Side-chain substitutions in a minibinder for a bacterial peptidyl-prolyl cis-trans isomerase

The target was a bacterial peptidyl-prolyl cis-trans isomerase.

Target sequence: MQIAQNTVVAFHYTLTNESGDVLDSSEGRDPLTYLHGAGNIIPGLEKELEGRESGEQLQVTVEPAEGYGETQPSLVQEVPRDAFQGVDQVEPGMQFQAQTQGGPLMVTVTQVEGDTVTVDGNHPLAGQTLNFDVQIAEVREASQEEMEHGHVHGEGEGEGDETH

Starting binder sequence: QKNFKFMLPLPPLKNFKIPPPHWILYEKIMKKEYEKFWKEYEKKGGEKNFQKEYEKFQKKLNKKMERIFKKQQ

In silico complex, binder last:
């Protein structure tokens, strides 16, 4: 079965940066499973997996535009400490959902200095060229529930969200 | 309220890891759930007990994320 829209794909990967440093790997873990054609993995990887079959191995280079984007300096902002709700202490490394005019934005605290907190809305891998070594483990047709939800789901996922 | 007053803490990722290729799905779900929360909160006219409503939302969201991403371990 070839990878196409509404297929569920399981693959192993090793991700490296341009320097050859390993950023992550599925080695020793279950393969990553996703619903193809739904935009549920980075677009530069999804497009290269199209038409592939179980058992294939390939190397994929993803430029920032098709990965996590270029680094945007405008996503680094200083905000007052009183903008932070429901936390006693704000520390570097903490993550928040910011409400902006452009909608919700996930940010990470990079610095705290007095009443001023610096946050960064860039993905940690923004601006990086990503090298994947991919091994395709399985390709199957998506279930009706997976197609309706738009992603691979665990047991009871839809049931838990819809009960009132 | 100022645009920068609403820095809402994300649930801690205690029981699972989000693989880098799958981060885009995580962000899509988070964005969708937060937009839904804000629409309901505004529809109710910014009800009292915002903090209590947010904590309920955060607990439900964390359970959802654990179910979706727990299989990646």
């Amino acid at each position: 079965m070839q990878i196409a829209q509404n297929t569920v794909v399981a693959f192993h990967y090793t991700l490296t940066n341009e320097s050859g440093d390993v950023l992550d790997s599925s080695e020793g873990r279950d393969p990553l499973t996703y619903l193809h054609g739904a935009g549920n993995i980075i677009p530069g990887l999804e497009k290269e997996l199209e038409g592939r079959e179980s058992g294939e191995q390939l190397q994929v280079t993803v430029e920032p535009a098709e990965g996590y984007g270029e680094t945007q300096p405008s996503l680094v902002q200083e905000v007052p400490r009183d903008a932070f709700q429901g936390v006693d202490q704000v520390e570097p490394g903490m993550q928040f959902q910011a409400q902006t005019q452009g909608g919700p934005l996930m940010v990470t605290v990079t610095q705290v200095e007095g009443d001023t907190v610096t946050v960064d809305g860039n993905h940690p891998l923004a601006g990086q060229t990503l090298n994947f070594d991919v091994q395709i483990a399985e390709v199957r047709e998506a279930s009706q529930e997976e197609m309706e939800h738009g992603h691979v789901h665990g047991e009871g996922e839809g049931e838990g969200d819809e009960t009132h | 309220q100022k645009n920068f007053k609403f820095m809402l803490p994300l649930p801690p990722l205690k029981n699972f890891k989000i693989p880098p290729p799958h981060w885009i799905l995580y962000e899509k779900i988070m964005k969708k759930e937060y937009e839904k929360f804000w629409k309901e909160y505004e529809k109710k006219g910014g009800e009292k007990n915002f903090q209590k409503e947010y904590e309920k939302f955060q607990k439900k969201l964390n359970k959802k994320m654990e179910r979706i991403f727990k299989k990646q371990q």

Every structure and binding outcome described here came from computation rather than from experiment.

Mutant 1. With L25G and I68V together, predicted binding was far weaker than for the starting design, which remained the current lead. Leu25, in the binder's first helix, had rested against target Asn40 and His151, and Ile68, in its second helix, had also met His151. No reliable bound arrangement emerged for the mutant. Shrinking both side chains probably removed support from this patch, although the pair did not separate their effects.

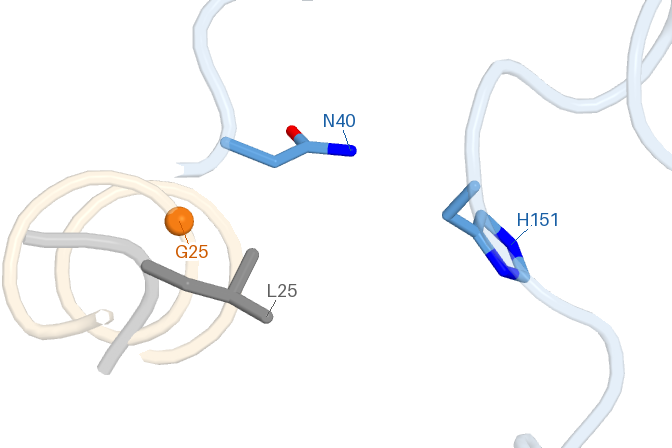
L25G near target Asn40 and His151, with the old side chain in gray, the new residue in orange and target residues in blue. The close-ups each come from a single predicted structure, whose polar contacts are dashed; the text counts only contacts that most of the models share.

Mutant 2. I24P was predicted to boost binding greatly, and this mutant became the current lead. Near the start of the binder's first helix, Ile24 had contacted target Asn40 and Ile41, whereas Pro24 lay against Ile41 and Ile42. Proline is often comfortable in a helix's first turn, so it may have steadied the backbone while presenting a compact ring to these nonpolar residues.

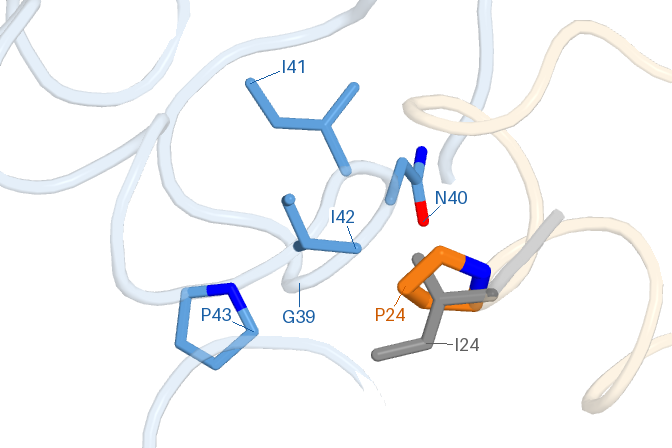
I24P beside target Asn40, Ile41 and Ile42.

Mutant 3. Combining Y26E with K60R made predicted binding much weaker, and neither was kept. In the binder, first-helix Tyr26 had only grazed target Gln95, and second-helix Lys60 had only grazed target Asp161. The mutant could not be placed on the target with confidence, a loss that such marginal contacts did not explain.

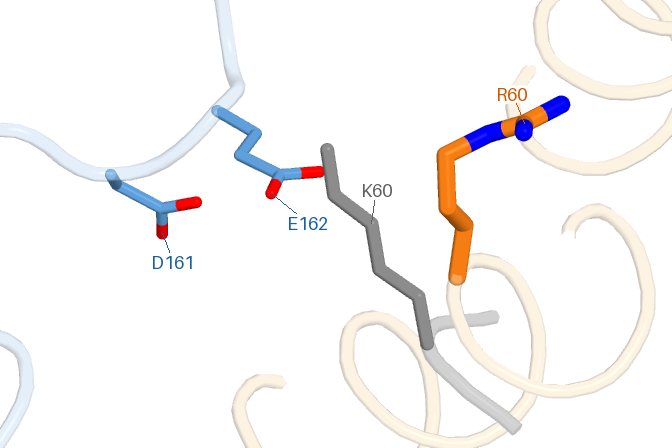
K60R near target Asp161 and Glu162.

Mutant 4. The modelled interface improved with H22L, which joined I24P in the current lead. His22, in the loop before the binder's first helix, had touched target Leu32 and hydrogen-bonded to the backbone of Thr33. Leucine gave up that bond but kept the Leu32 contact, suggesting that a nonpolar partner suited this spot better. Farther away, binder Met7 gained backbone hydrogen bonds with target Ala83 and Gln85, which may also have contributed.

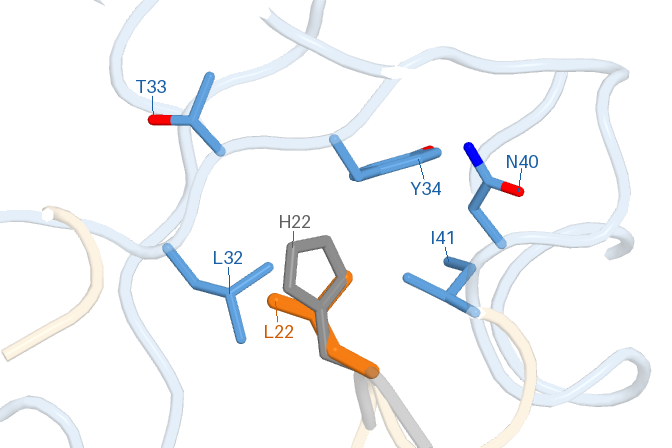
H22L among target Leu32, Thr33, Asn40 and Ile41.

Mutant 5. Y26F and E27Q together left predicted binding about the same and were not adopted. Both first-helix residues had leaned on target Met106. Phe26 preserved that contact, suggesting that the tyrosine hydroxyl was dispensable, while Gln27 found no lasting partner on the target.

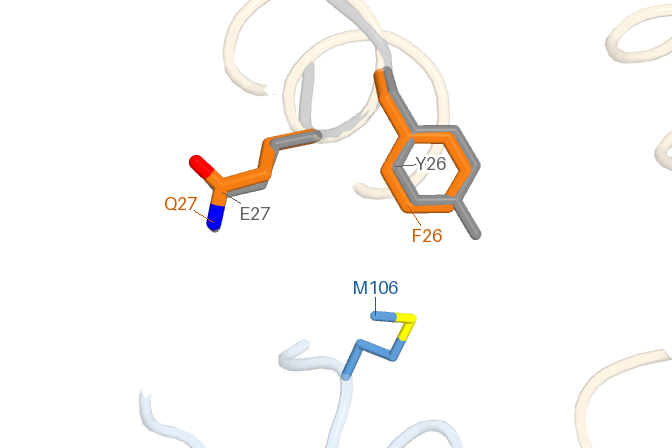
Y26F and E27Q beside target Met106.

Mutant 6. P9L made little difference to predicted binding, and the current lead stood. Pro9, in the binder's strand, had sat against target Val87 and Phe96. The binder shifted so that Leu9 occupied the site formed by target Val79, Ala83, Phe84, Phe96 and Ala98, previously held by binder Met7. The strand apparently slid by two residues, trading one hydrophobic occupant for another.

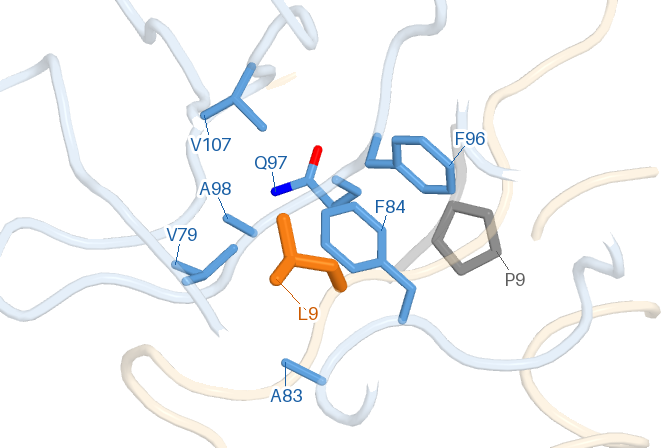
P9L near target Val79, Phe84 and Phe96, with the old binder overlaid on the new pose.

Mutant 7. After K64E, predicted binding was essentially unchanged, and lysine stayed. Lys64, in the binder's second helix, had merely brushed target His164, and glutamate made no persistent contact. The position was probably too peripheral for a charge reversal to matter.

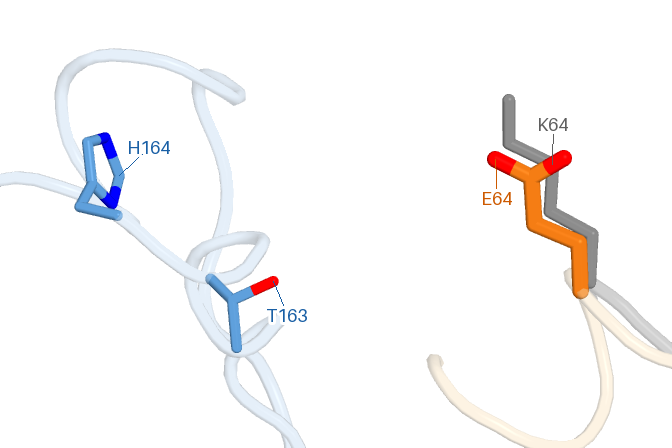
K64E near target Thr163 and His164.

Mutant 8. I68M was neutral for the modelled interface and was not carried forward. Both side chains reached from the binder's second helix to target His151, so this contact appeared to accept either a branched or a flexible hydrophobic residue.

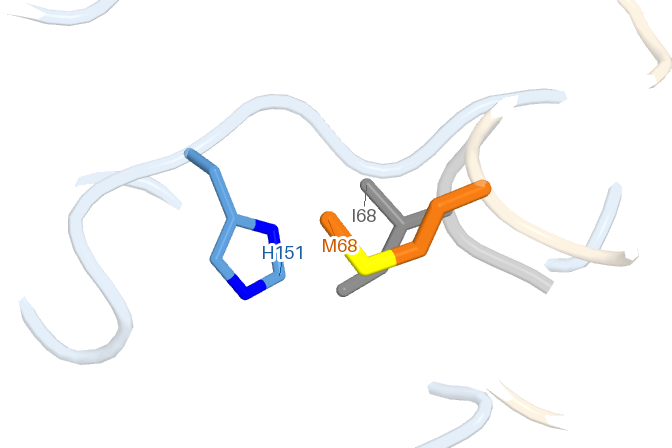
I68M beside target His151.

Mutant 9. With P21A, predicted binding stayed level, and proline was retained. Binder Pro21, a loop residue, had nestled among target Tyr13, Leu32 and Phe132. Of these, alanine reached only Phe132, but it kept the backbone hydrogen bond with target Ile42 and added one to Tyr68. Backbone bonding may have offset the reduced packing.

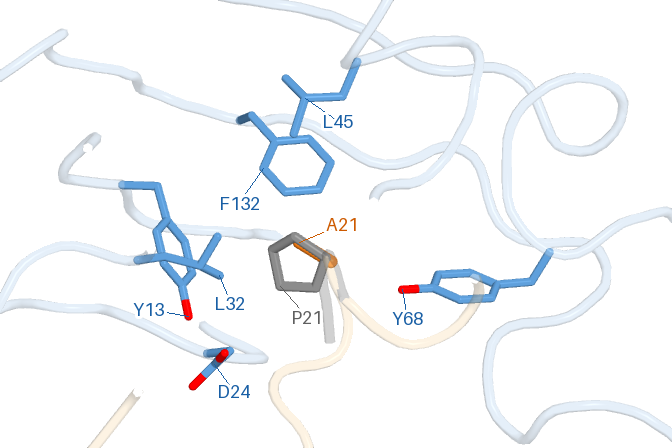
P21A among target Tyr13, Leu32, Tyr68 and Phe132.

Mutant 10. L10K had no clear effect on predicted binding and was set aside. Just beyond the binder's strand, lysine kept leucine's backbone hydrogen bond with target Gln95 and its packing against Gln95, Phe96 and Met106, though not Gln97. The long hydrocarbon stem of lysine plausibly stood in for leucine.

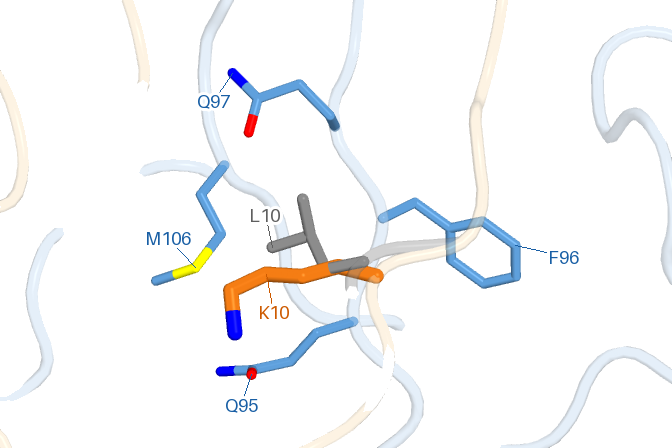
L10K beside target Gln95, Phe96, Gln97 and Met106.

Mutant 11. L10I combined with K17R gave stronger predicted binding, and both entered the current lead. Binder Ile10 made the same contacts as leucine. Binder Lys17, in a loop, had lacked a steady partner, whereas Arg17 formed a salt bridge with target Asp24 and lay against target Arg29 despite their like charges. These contacts pointed to arginine as the likelier contributor, but neither substitution was tested alone.

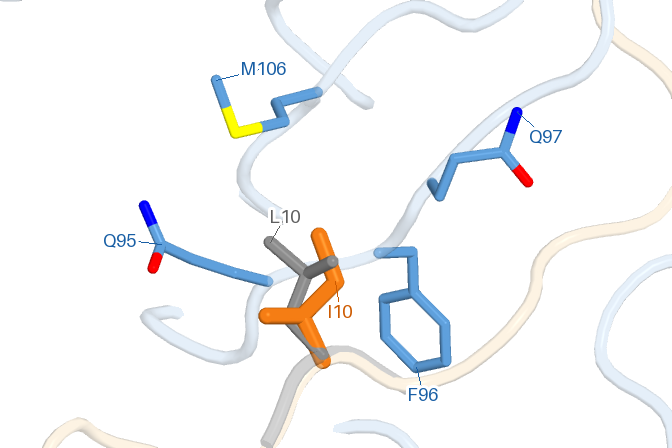
L10I beside target Gln95, Phe96, Gln97 and Met106.

Mutant 12. On its own, L25G was predicted to diminish binding sharply, and it was rejected. Binder Leu25 had packed against target Asn40 and His151 and shared a backbone hydrogen bond with Asn40. The glycine mutant yielded no dependable complex, perhaps because glycine both removes packing and loosens a helix. This substitution could therefore have accounted for the loss in mutant 1 without I68V.

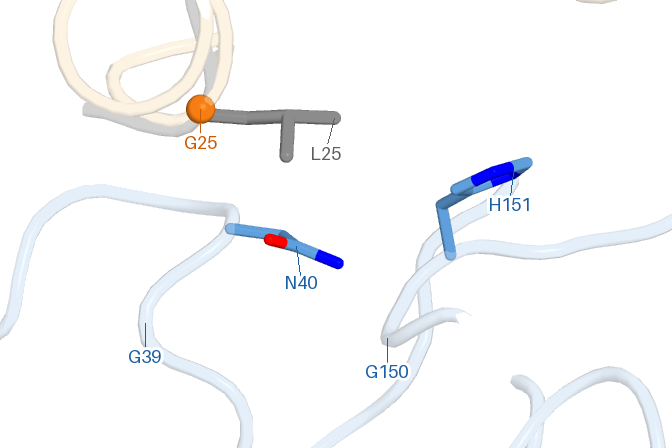
L25G near target Gly39, Asn40, Gly150 and His151.

Mutant 13. Predicted binding held steady with N3Y and M7L, so neither was retained. In the binder's opening loop, Asn3 had scarcely reached the target, while Tyr3 made a backbone hydrogen bond to target Gln77. Binder Leu7 filled most of the methionine's site, losing target Val79 but adding a backbone bond with Gln85. The site again seemed to accept leucine.

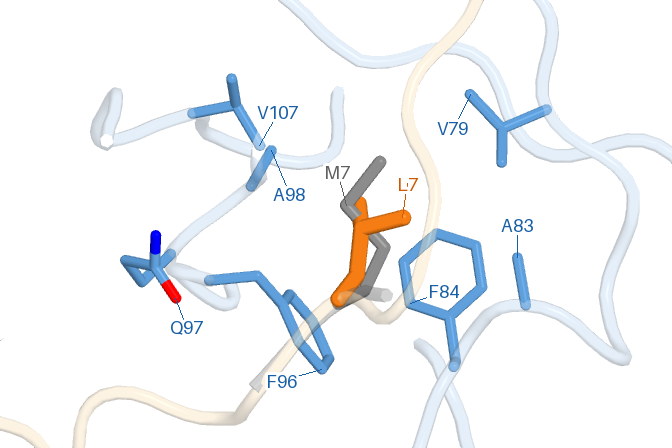
M7L among target Val79, Ala83, Phe84, Phe96 and Ala98.

Mutant 14. K2M brought no appreciable change in predicted binding, leaving the current lead in place. Binder Lys2 had made no stable contact, whereas methionine settled against target Leu75, Gln77 and Thr100. Added packing so near a chain end may have been too loosely held to help.

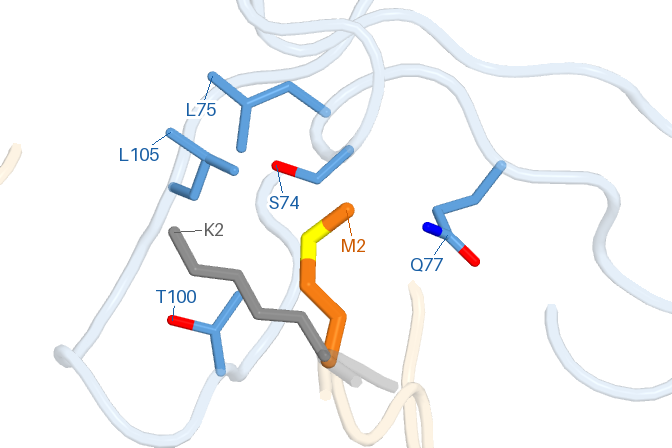
K2M near target Leu75, Gln77 and Thr100.

Mutant 15. When L8K and M30D were combined, the modelled interface deteriorated, and both were discarded. In the binder's strand, Lys8 kept the backbone bond with target Gln97 and added a hydrogen bond to Gln85. In its first helix, Asp30 lost methionine's contact with target Met106, as did binder Glu27. A short, charged side chain beside nonpolar Met106 was a plausible cause, although L8K could not be excluded.

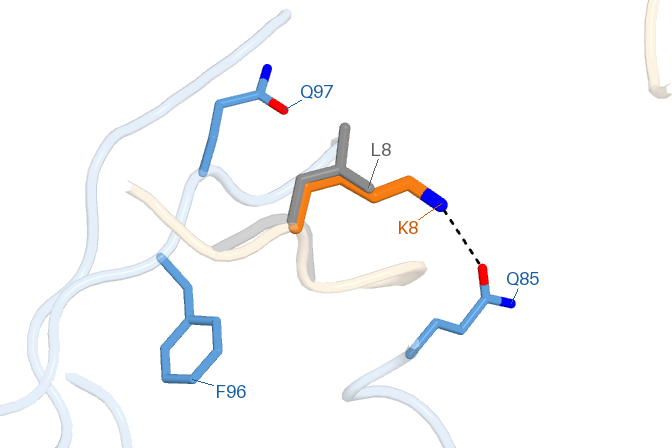
L8K near target Gln85, Phe96 and Gln97.

Mutant 16. E27D left predicted binding much as before and was not taken up. Binder Glu27 had rested on target Met106, which the shorter aspartate hardly reached. Together with mutant 5, this suggested that the contact from position 27 contributed little.

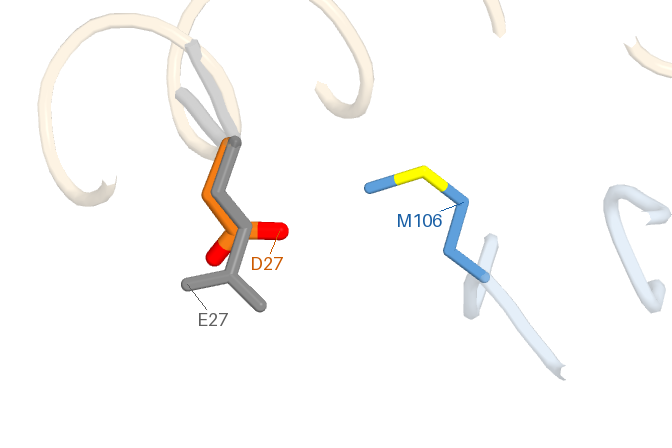
E27D beside target Met106.

Mutant 17. Q72N produced comparable predicted binding, and glutamine remained. In the binder's tail, Gln72 had hydrogen-bonded to both the backbone and the side chain of target Thr33. Asparagine kept the bond to the backbone and packed against target Leu32, apparently an even exchange.

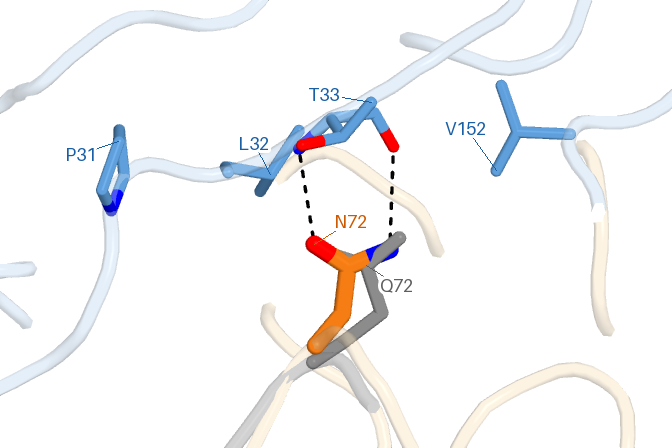
Q72N near target Leu32 and Thr33.

The best design overall was mutant 11, which carried L10I, K17R, H22L and I24P. Its complex was modelled with confidence, and its predicted binding was far stronger than that of the starting design.

Final binder sequence: QKNFKFMLPIPPLKNFRIPPPLWPLYEKIMKKEYEKFWKEYEKKGGEKNFQKEYEKFQKKLNKKMERIFKKQQ

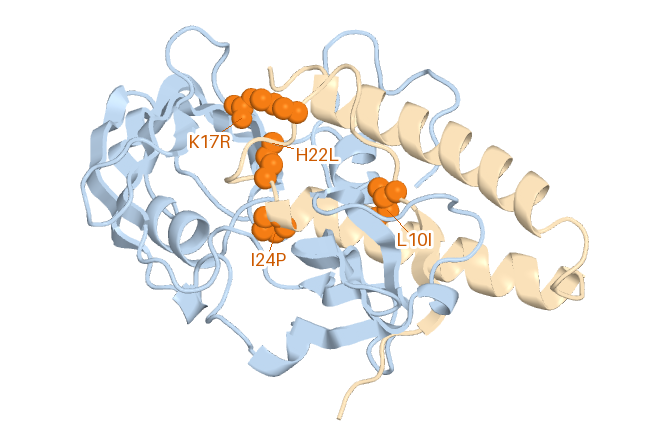
The final complex, with the target in pale blue, the binder in pale orange and the side chains of L10I, K17R, H22L and I24P as orange spheres.

The predictions favored a nonpolar surface where the binder's loop entered its first helix: leucine at 22 against target Leu32, proline at 24 against Ile41 and Ile42, and leucine at 25 against Asn40 and His151. Binder Trp23, which was never varied, lay against target Tyr68, Met106 and His123. An aromatic residue at binder position 26 and methionine at 30 also covered Met106.

The binder's strand supplied a second anchor, pairing with the target backbone and placing methionine or leucine in the site around target Phe84 and Phe96. Isoleucine at binder position 10 and arginine at 17, near target Asp24, were favored as a pair.

The clearest substitution to avoid, according to the predictions, was glycine at binder position 25. Acidic residues at 26 and 30 were also suspect, though each was tested only alongside another change. Extra contacts near the chain ends brought no predicted gain.